# Mutating a minibinder against FliW

The target is the flagellar assembly factor FliW from Planctomycetia: MLLNSRFLGELNCNDDQVVEFPTGMIGLSSYHQWALIEDPVDHRISWLQSVGSFEIALPLIRPKDEIEQYDVRVSPELLQPLQLADSDRLGVYSVVEAYGLNQICTNLRAPVLINLDRHLGVQVVTNDEQPMQLELIGFAVNFRKSA

The starting binder has 69 residues: MIVIVTVNMKEPLPKHLVPFIAFQIFQKLKKKFPDFKGDEDEFVFIFKNKNGEPEYIVTVDKNGNVKWQ

The two are predicted to dock like this:
Amino acid sequence: MLLNSRFLGELNCNDDQVVEFPTGMIGLSSYHQWALIEDPVDHRISWLQSVGSFEIALPLIRPKDEIEQYDVRVSPELLQPLQLADSDRLGVYSVVEAYGLNQICTNLRAPVLINLDRHLGVQVVTNDEQPMQLELIGFAVNFRKSA
Amino acid sequence: MIVIVTVNMKEPLPKHLVPFIAFQIFQKLKKKFPDFKGDEDEFVFIFKNKNGEPEYIVTVDKNGNVKWQ
Repeated sequence: MLLNSRFLGELNCNDDQVVEFPTGMIGLSSYHQWALIEDPVDHRISWLQSVGSFEIALPLIRPKDEIEQYDVRVSPELLQPLQLADSDRLGVYSVVEAYGLNQICTNLRAPVLINLDRHLGVQVVTNDEQPMQLELIGFAVNFRKSA
Repeated sequence: MIVIVTVNMKEPLPKHLVPFIAFQIFQKLKKKFPDFKGDEDEFVFIFKNKNGEPEYIVTVDKNGNVKWQ
């Protein structure tokens, strides 16, 4: 399947890369179909590209790559949309966002969970004492107007 | 009118995050700063490395289209 992405350009995705999010994601509840794509240059980054909208893509990191011990503690009811069987692989991701003008961060309290075998996803809010705004990369921004 | 945005990177950025960050900053500048009227022609993002050298240049036009230079 051919997709266009505002950030990634042209993408050639297999149908088995499409993940269904029955309830969408926080702030994006009406977007249910997402292509899960490993970044071709930086393998620690993955992307969820909306299948229906080239404008919408979310970078993901794996919390286990950023902190040494990350456990997702949620009630089993929140995992029901995943239809997890004992042999299914569970992907655990965190969405990368810009915070203010000076950093990118990730919210470790709101992981994205993906059944990698059934291609079903959910975003849950944990009750764990994880940071809601973990800084990943900082930068300094200046701007000016030019005629 | 063109808005020039300089982003001074403290560490190397993953390449595909560059247009994402540019777009995110573009949205925040248009929403948060009242001196942006929403009729600016384009925003030019210059990402400088630790040495102050431009490493990436990305434009965001008034419709939100993101292009590498």

The binder's first strand pairs with the target strand running from Ala140 to Ser146. Its helix lies across a largely hydrophobic target surface that includes Phe7, Trp47, Pro59, Ile104 and Phe139. All structures and binding changes here are computed, and none is confirmed by measurement. Each variant is built from, and compared with, the best design so far, called the incumbent.

## The helix and the loop before it

The first variant changes binder Pro19 to Ser and Phe20 to His. Pro19 grazes target Phe7, while Phe20 rests against target Phe7, Trp47 and Pro59. This variant is predicted to lose much affinity. His20 keeps those neighbors and hydrogen-bonds to the target's Ala57 backbone, but binder His16 loses its bond to target Asp39. A polar ring may suit this greasy patch poorly, though losing the proline could also matter.

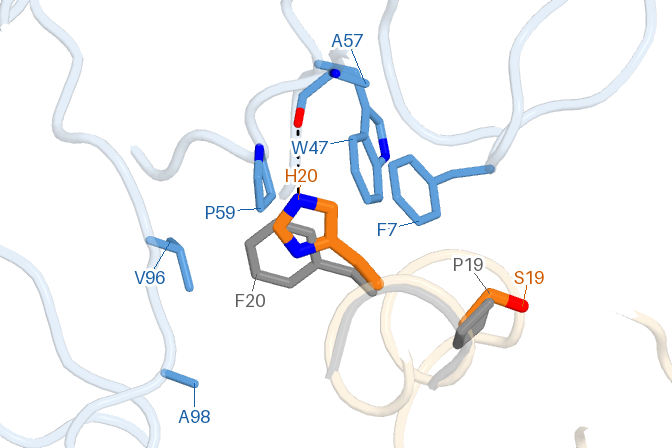
Phe20 to His and Pro19 to Ser near target Phe7, Trp47 and Ala57, with old side chains gray, new ones orange and target residues blue. Dashes in these pictures mark polar contacts in a single prediction; the text goes by what most predictions agree on, which may be fewer bonds.

Next come Pro19 to Glu and Ile25 to Lys, where the isoleucine touches target Phe139. The result is modelled as a far looser binder, with no reliable placement for either new residue. A charge beside Phe139 is plausibly costly, but the two mutations cannot be separated.

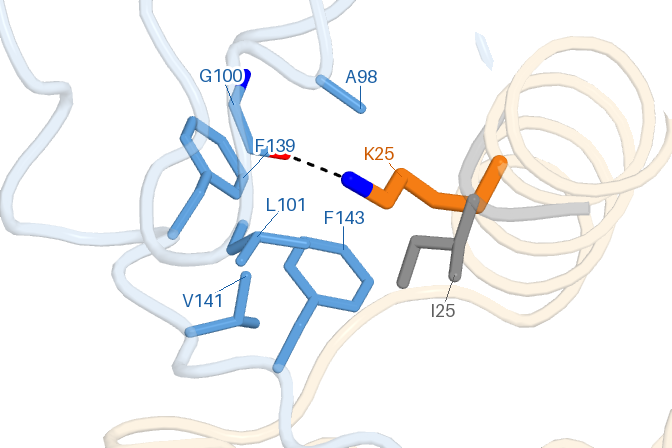
Ile25 to Lys, with target Leu101, Phe139 and Val141.

Binder Glu11 to Gln and Glu40 to Leu alter residues that respectively touch target Ile137 and skim target Lys145. The complex's predicted stability is essentially unchanged. Gln11 adds a hydrogen bond to the target's Leu136 backbone, and Leu40 makes no lasting contact. Neither acid appears essential.

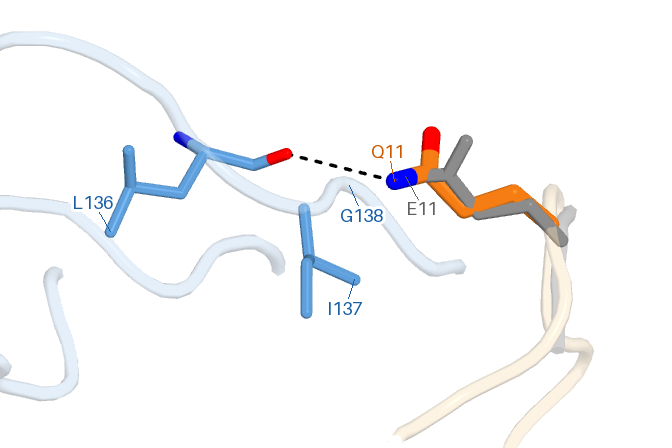
Glu11 to Gln, with target Leu136, Ile137 and Gly138.

## The central pocket and its flanks

Val3 to Ile is paired with Phe20 to Trp. Val3 only brushes target Phe143, Arg144 and Lys145, while Phe20 occupies the pocket by target Trp47. Computed affinity goes up, and this variant becomes the incumbent. Trp20 keeps the old contacts and reaches target Val96, Glu97, Ala98 and Ile104, whereas Ile3 just grazes Arg144. Fuller packing is a tempting explanation, but this pair cannot show which mutation helps.

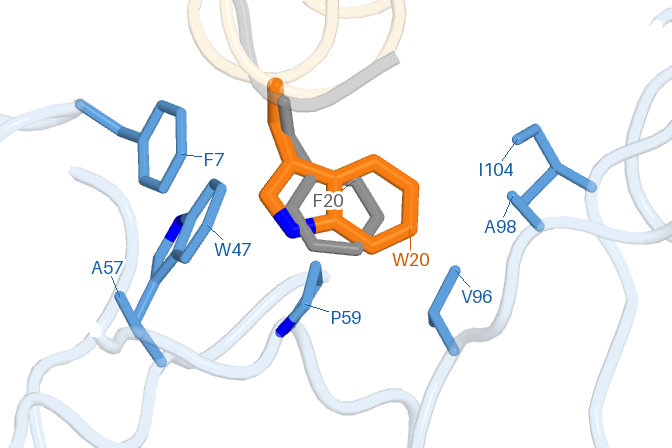
Phe20 to Trp, with target Phe7, Trp47, Pro59, Val96, Ala98 and Ile104.

Ile25 to Tyr and Leu29 to Tyr come next. Ile25 now lightly touches target Leu101, Phe139 and Val141, and Leu29 lies against target Leu101 and Phe143. The variant is predicted to perform worse than the incumbent. The tyrosines hydrogen-bond to the target backbone at Tyr99, Leu101 and Gln103, but binder Trp20 loses target Ile104, and binder Lys28 loses target Gly100 and Leu101. The two large rings may crowd out existing packing.

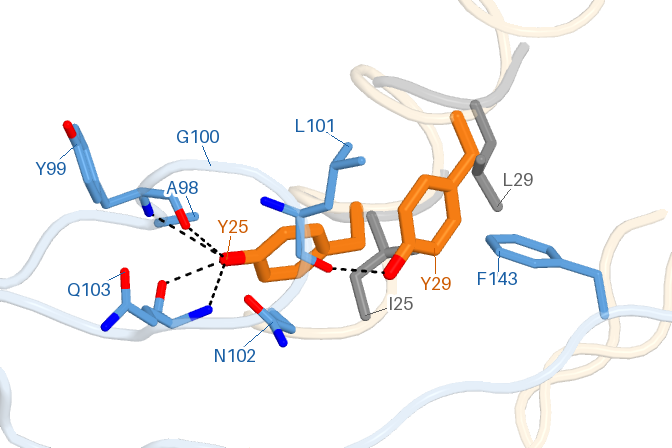
Ile25 to Tyr and Leu29 to Tyr, with target Tyr99, Leu101, Gln103 and Phe143.

In the binder's loop, Lys10 to Arg accompanies Pro14 to Thr. Lys10 touches target Gly138, and Pro14 sits against target Asp42 and Ile45. Predicted affinity turns out lower. Arg10 keeps its contact, while Thr14 trades the proline's packing for a hydrogen bond to target Asp39. That trade, or a floppier loop, may be the cost.

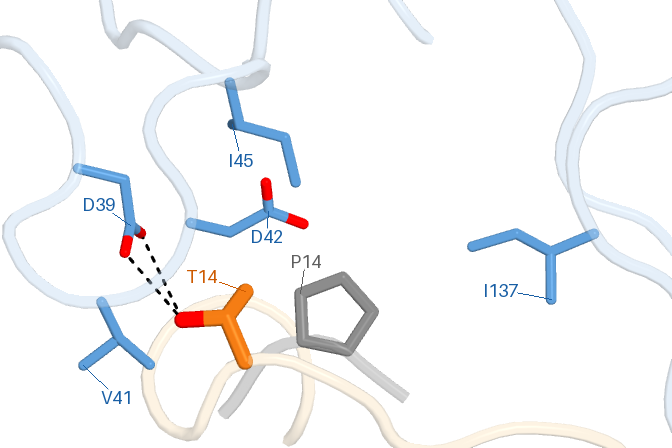
Pro14 to Thr, with target Asp39, Asp42 and Ile45.

Gln24 to Val and Phe33 to Met replace residues touching target Ala98 and Phe143, respectively. This variant is expected to lose affinity. Val24 still meets Ala98, but Met33 contacts target Lys145 instead of Phe143. The lost aromatic contact and valine's poor fit to helices are both possible causes.

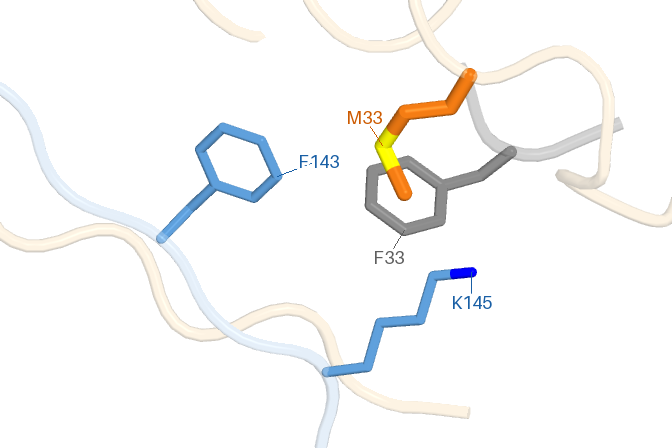
Phe33 to Met, with target Phe143 and Lys145.

## The helix face and the paired strand

Phe23 to Tyr, made alone, modifies a binder ring lying against target Arg6 and Phe7. The model gives about as tight a binder as the incumbent. Tyr23 keeps both contacts and hydrogen-bonds to Arg6, while binder Trp20 loses target Ile104. A bond at this edge may gain little over bonding to water.

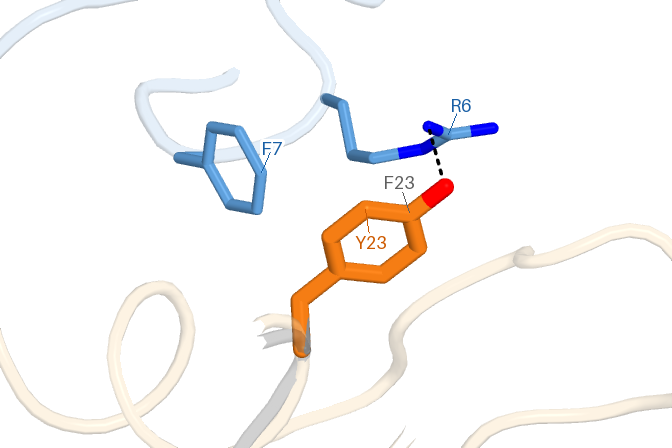
Phe23 to Tyr, with target Arg6 and Phe7.

Ile4 to Asn is combined with Gln24 to Tyr. Ile4 pairs with the target's Arg144 backbone and touches Arg144 and Ser146, while Gln24 meets target Ala98. The pair leaves computed stability about where it was. Asn4 preserves the pairing and hydrogen-bonds to Ser146, and Tyr24 bonds to the target's Gly100 backbone. Contacts lost elsewhere, including binder Leu29 with target Leu101, may offset these additions.

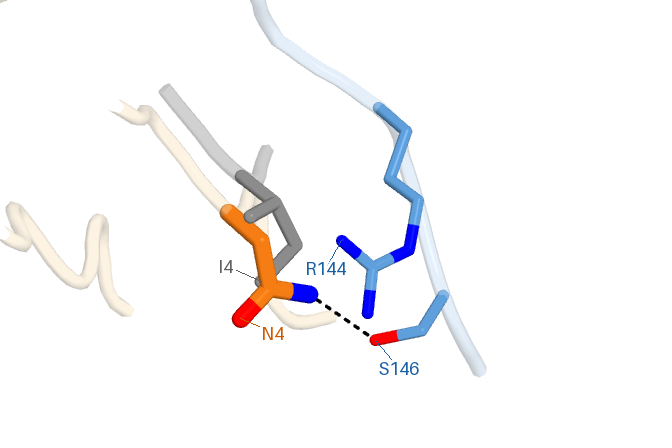
Ile4 to Asn, with target Arg144 and Ser146.

Trp20 to Phe restores the original ring where tryptophan spans from target Phe7 to Ile104. Predicted affinity stays roughly flat. Phe20 gives up target Val96, Glu97 and Ala98 but holds Phe7, Trp47, Pro59 and Ile104. Tryptophan's extra reach therefore seems dispensable, and Ile3 may have contributed to the earlier gain. The incumbent retains both Ile3 and Trp20.

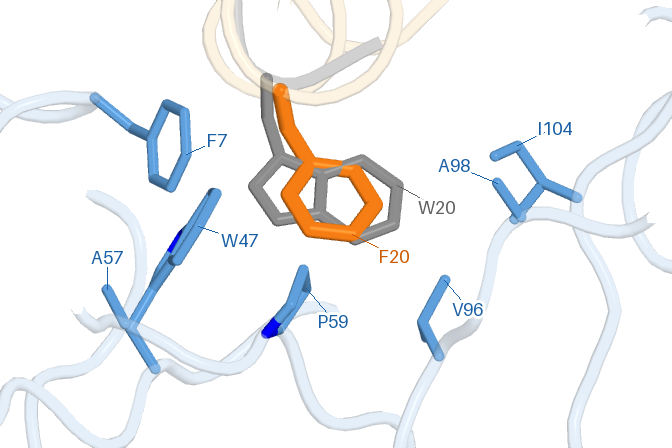
Trp20 to Phe, with target Phe7, Trp47, Pro59, Val96, Ala98 and Ile104.

Leu17 to Val comes with Phe23 to Glu. Leu17 nestles against target Ile45, Trp47 and Pro59, and Phe23 against target Arg6 and Phe7. In the prediction, this variant performs on par with the incumbent. Val17 retains only Trp47, while Glu23 forms a salt bridge with Arg6 and still touches Phe7. Either both mutations are tolerated or their effects cancel.

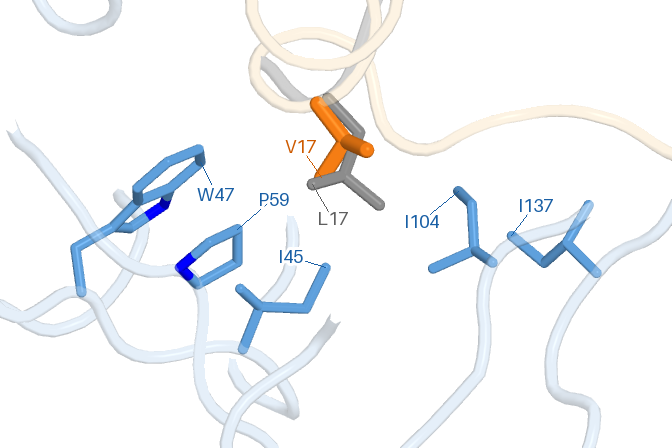
Leu17 to Val, with target Ile45, Trp47 and Pro59.

## Around target Gly138 and Phe139

Ile21 to Leu reshapes a binder side chain that contacts target Ile104 and Phe139. Computed affinity proves higher, and the variant becomes the incumbent. Leu21 has the same partners, but binder Met9 now meets Phe139 and binder Lys10 gains a backbone hydrogen bond with target Gly138, while binder Leu13 loses target Ile137. Leucine's shape and preference for helices may let the neighboring segment settle more closely.

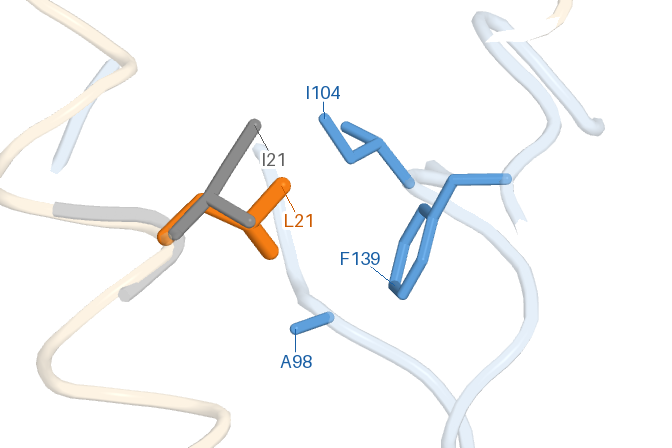
Ile21 to Leu, with target Ala98, Ile104 and Phe139.

Met9 to Leu alters that new contact with target Phe139. The variant is expected to keep the incumbent's affinity. Leu9 only skims target Gly138 and Phe139, so methionine's packing probably contributes little.

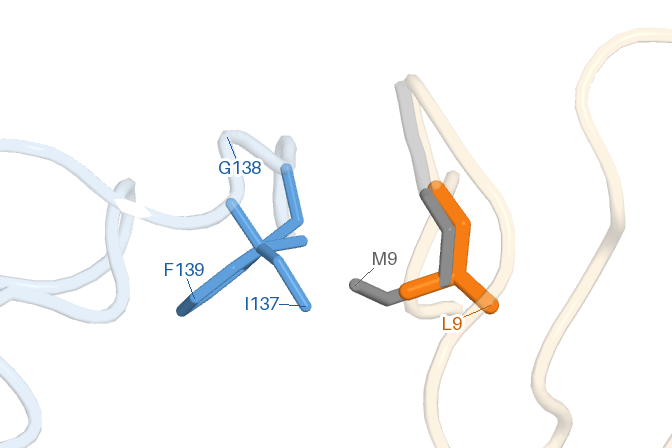
Met9 to Leu, with target Ile137, Gly138 and Phe139.

Lys10 to Asp reverses the charge of the residue bonded to target Gly138. The modelled binder is about as tight as the incumbent. Asp10 sits near the like charge of target Glu135 but keeps the backbone bond, which seems to matter more than the side chain.

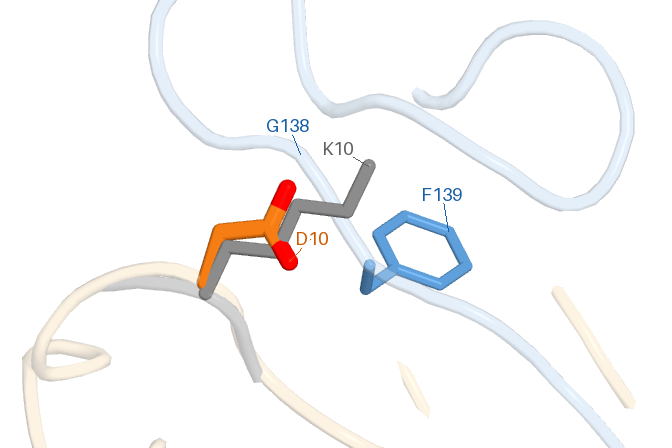
Lys10 to Asp, with target Gly138 and Phe139.

## The start of the helix and its neighbors

Pro19 to Lys is paired with Phe23 to Tyr. Both original residues now lie against target Phe7, and Phe23 also touches target Arg6. The pair is predicted to destabilize the complex. Tyr23 again bonds to Arg6, while Lys19 makes only glancing contact with Arg6 and Phe7. Tyr23 alone was neutral in an earlier incumbent, so suspicion falls on Lys19. Proline may help shape this part of the helix.

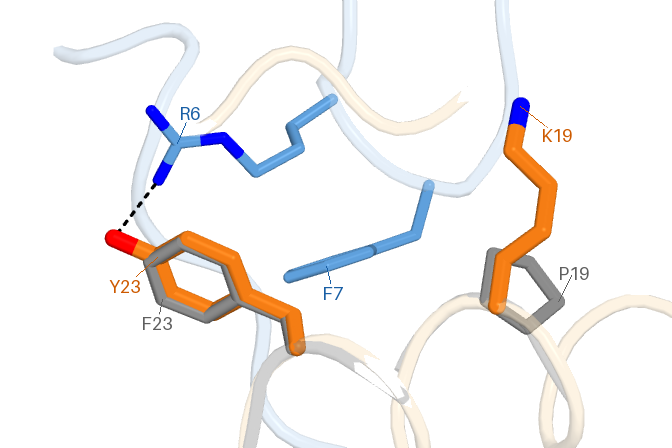
Phe23 to Tyr and Pro19 to Lys, with target Arg6 and Phe7.

Ile4 to Asp joins His16 to Asn. Ile4 pairs with target Arg144, while His16 touches target Leu8, Asp39 and Pro40 and hydrogen-bonds to Asp39. Computed affinity holds about level. Asn16 preserves that bond, and Asp4 forms a salt bridge with Arg144. The strand pairing slips by two residues, with Asp4 now opposite target Asn142, so a similar outcome can conceal a different arrangement.

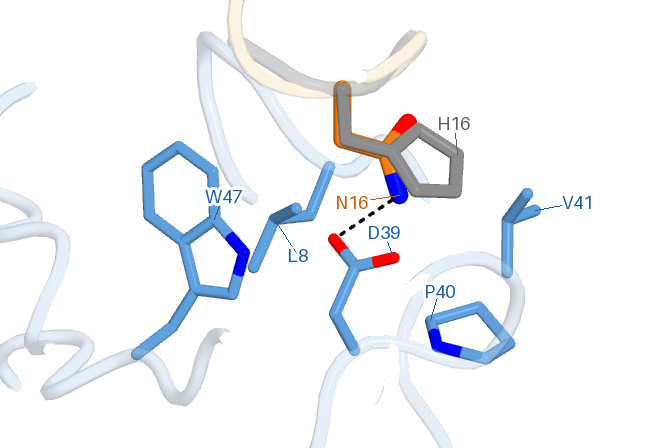
His16 to Asn, with target Leu8, Asp39, Pro40 and Trp47.

Leu17 to Gln is combined with Phe23 to Glu, replacing the residues against target Ile45, Trp47 and Pro59 and against target Arg6 and Phe7. The variant is predicted to perform far worse than the incumbent. Glu23 again bridges to Arg6 but no longer touches Phe7, and Gln17 only brushes its surroundings. Because Glu23 was tolerated alongside Val17, albeit before Leu21 arrived, a polar group in this hydrophobic spot is the likelier cause.

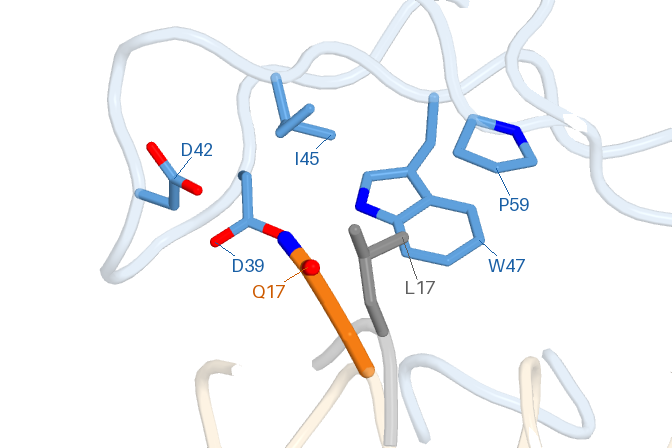
Leu17 to Gln, with target Asp39, Asp42, Ile45, Trp47 and Pro59.

## The interface as a whole

The best design carries Val3 to Ile, Phe20 to Trp and Ile21 to Leu, and is predicted to bind more tightly than the starting binder, with a confidently modelled interface: MIIIVTVNMKEPLPKHLVPWLAFQIFQKLKKKFPDFKGDEDEFVFIFKNKNGEPEYIVTVDKNGNVKWQ

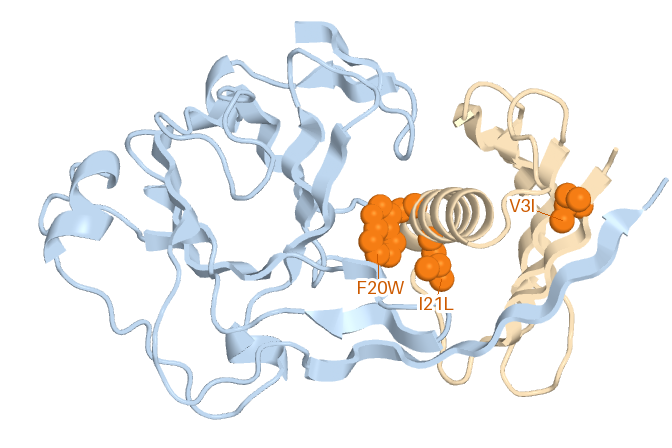
The final complex, with the target pale blue, the binder pale orange and the side chains that differ from the start as orange spheres.

The predictions favor a hydrophobic helix face beside a strand paired through its backbone. On the binder, that means an aliphatic residue at 17 against target Trp47, Phe or Trp at 20 in the adjoining pocket, and Leu at 21 against target Ile104 and Phe139. Leu21 is the only improvement isolated by a single mutation. Evidence from paired mutations also favors keeping Pro14, Pro19, Ile25, Leu29 and Phe33.

Binder positions 4, 10, 11, 16 and 23 appear to accept varied polar side chains, but their new hydrogen bonds and salt bridges bring no clear predicted gain. The changes to avoid, on these predictions, are polar residues at 17 or 20, a charge at 25, bulky rings at both 25 and 29, and replacement of the two prolines.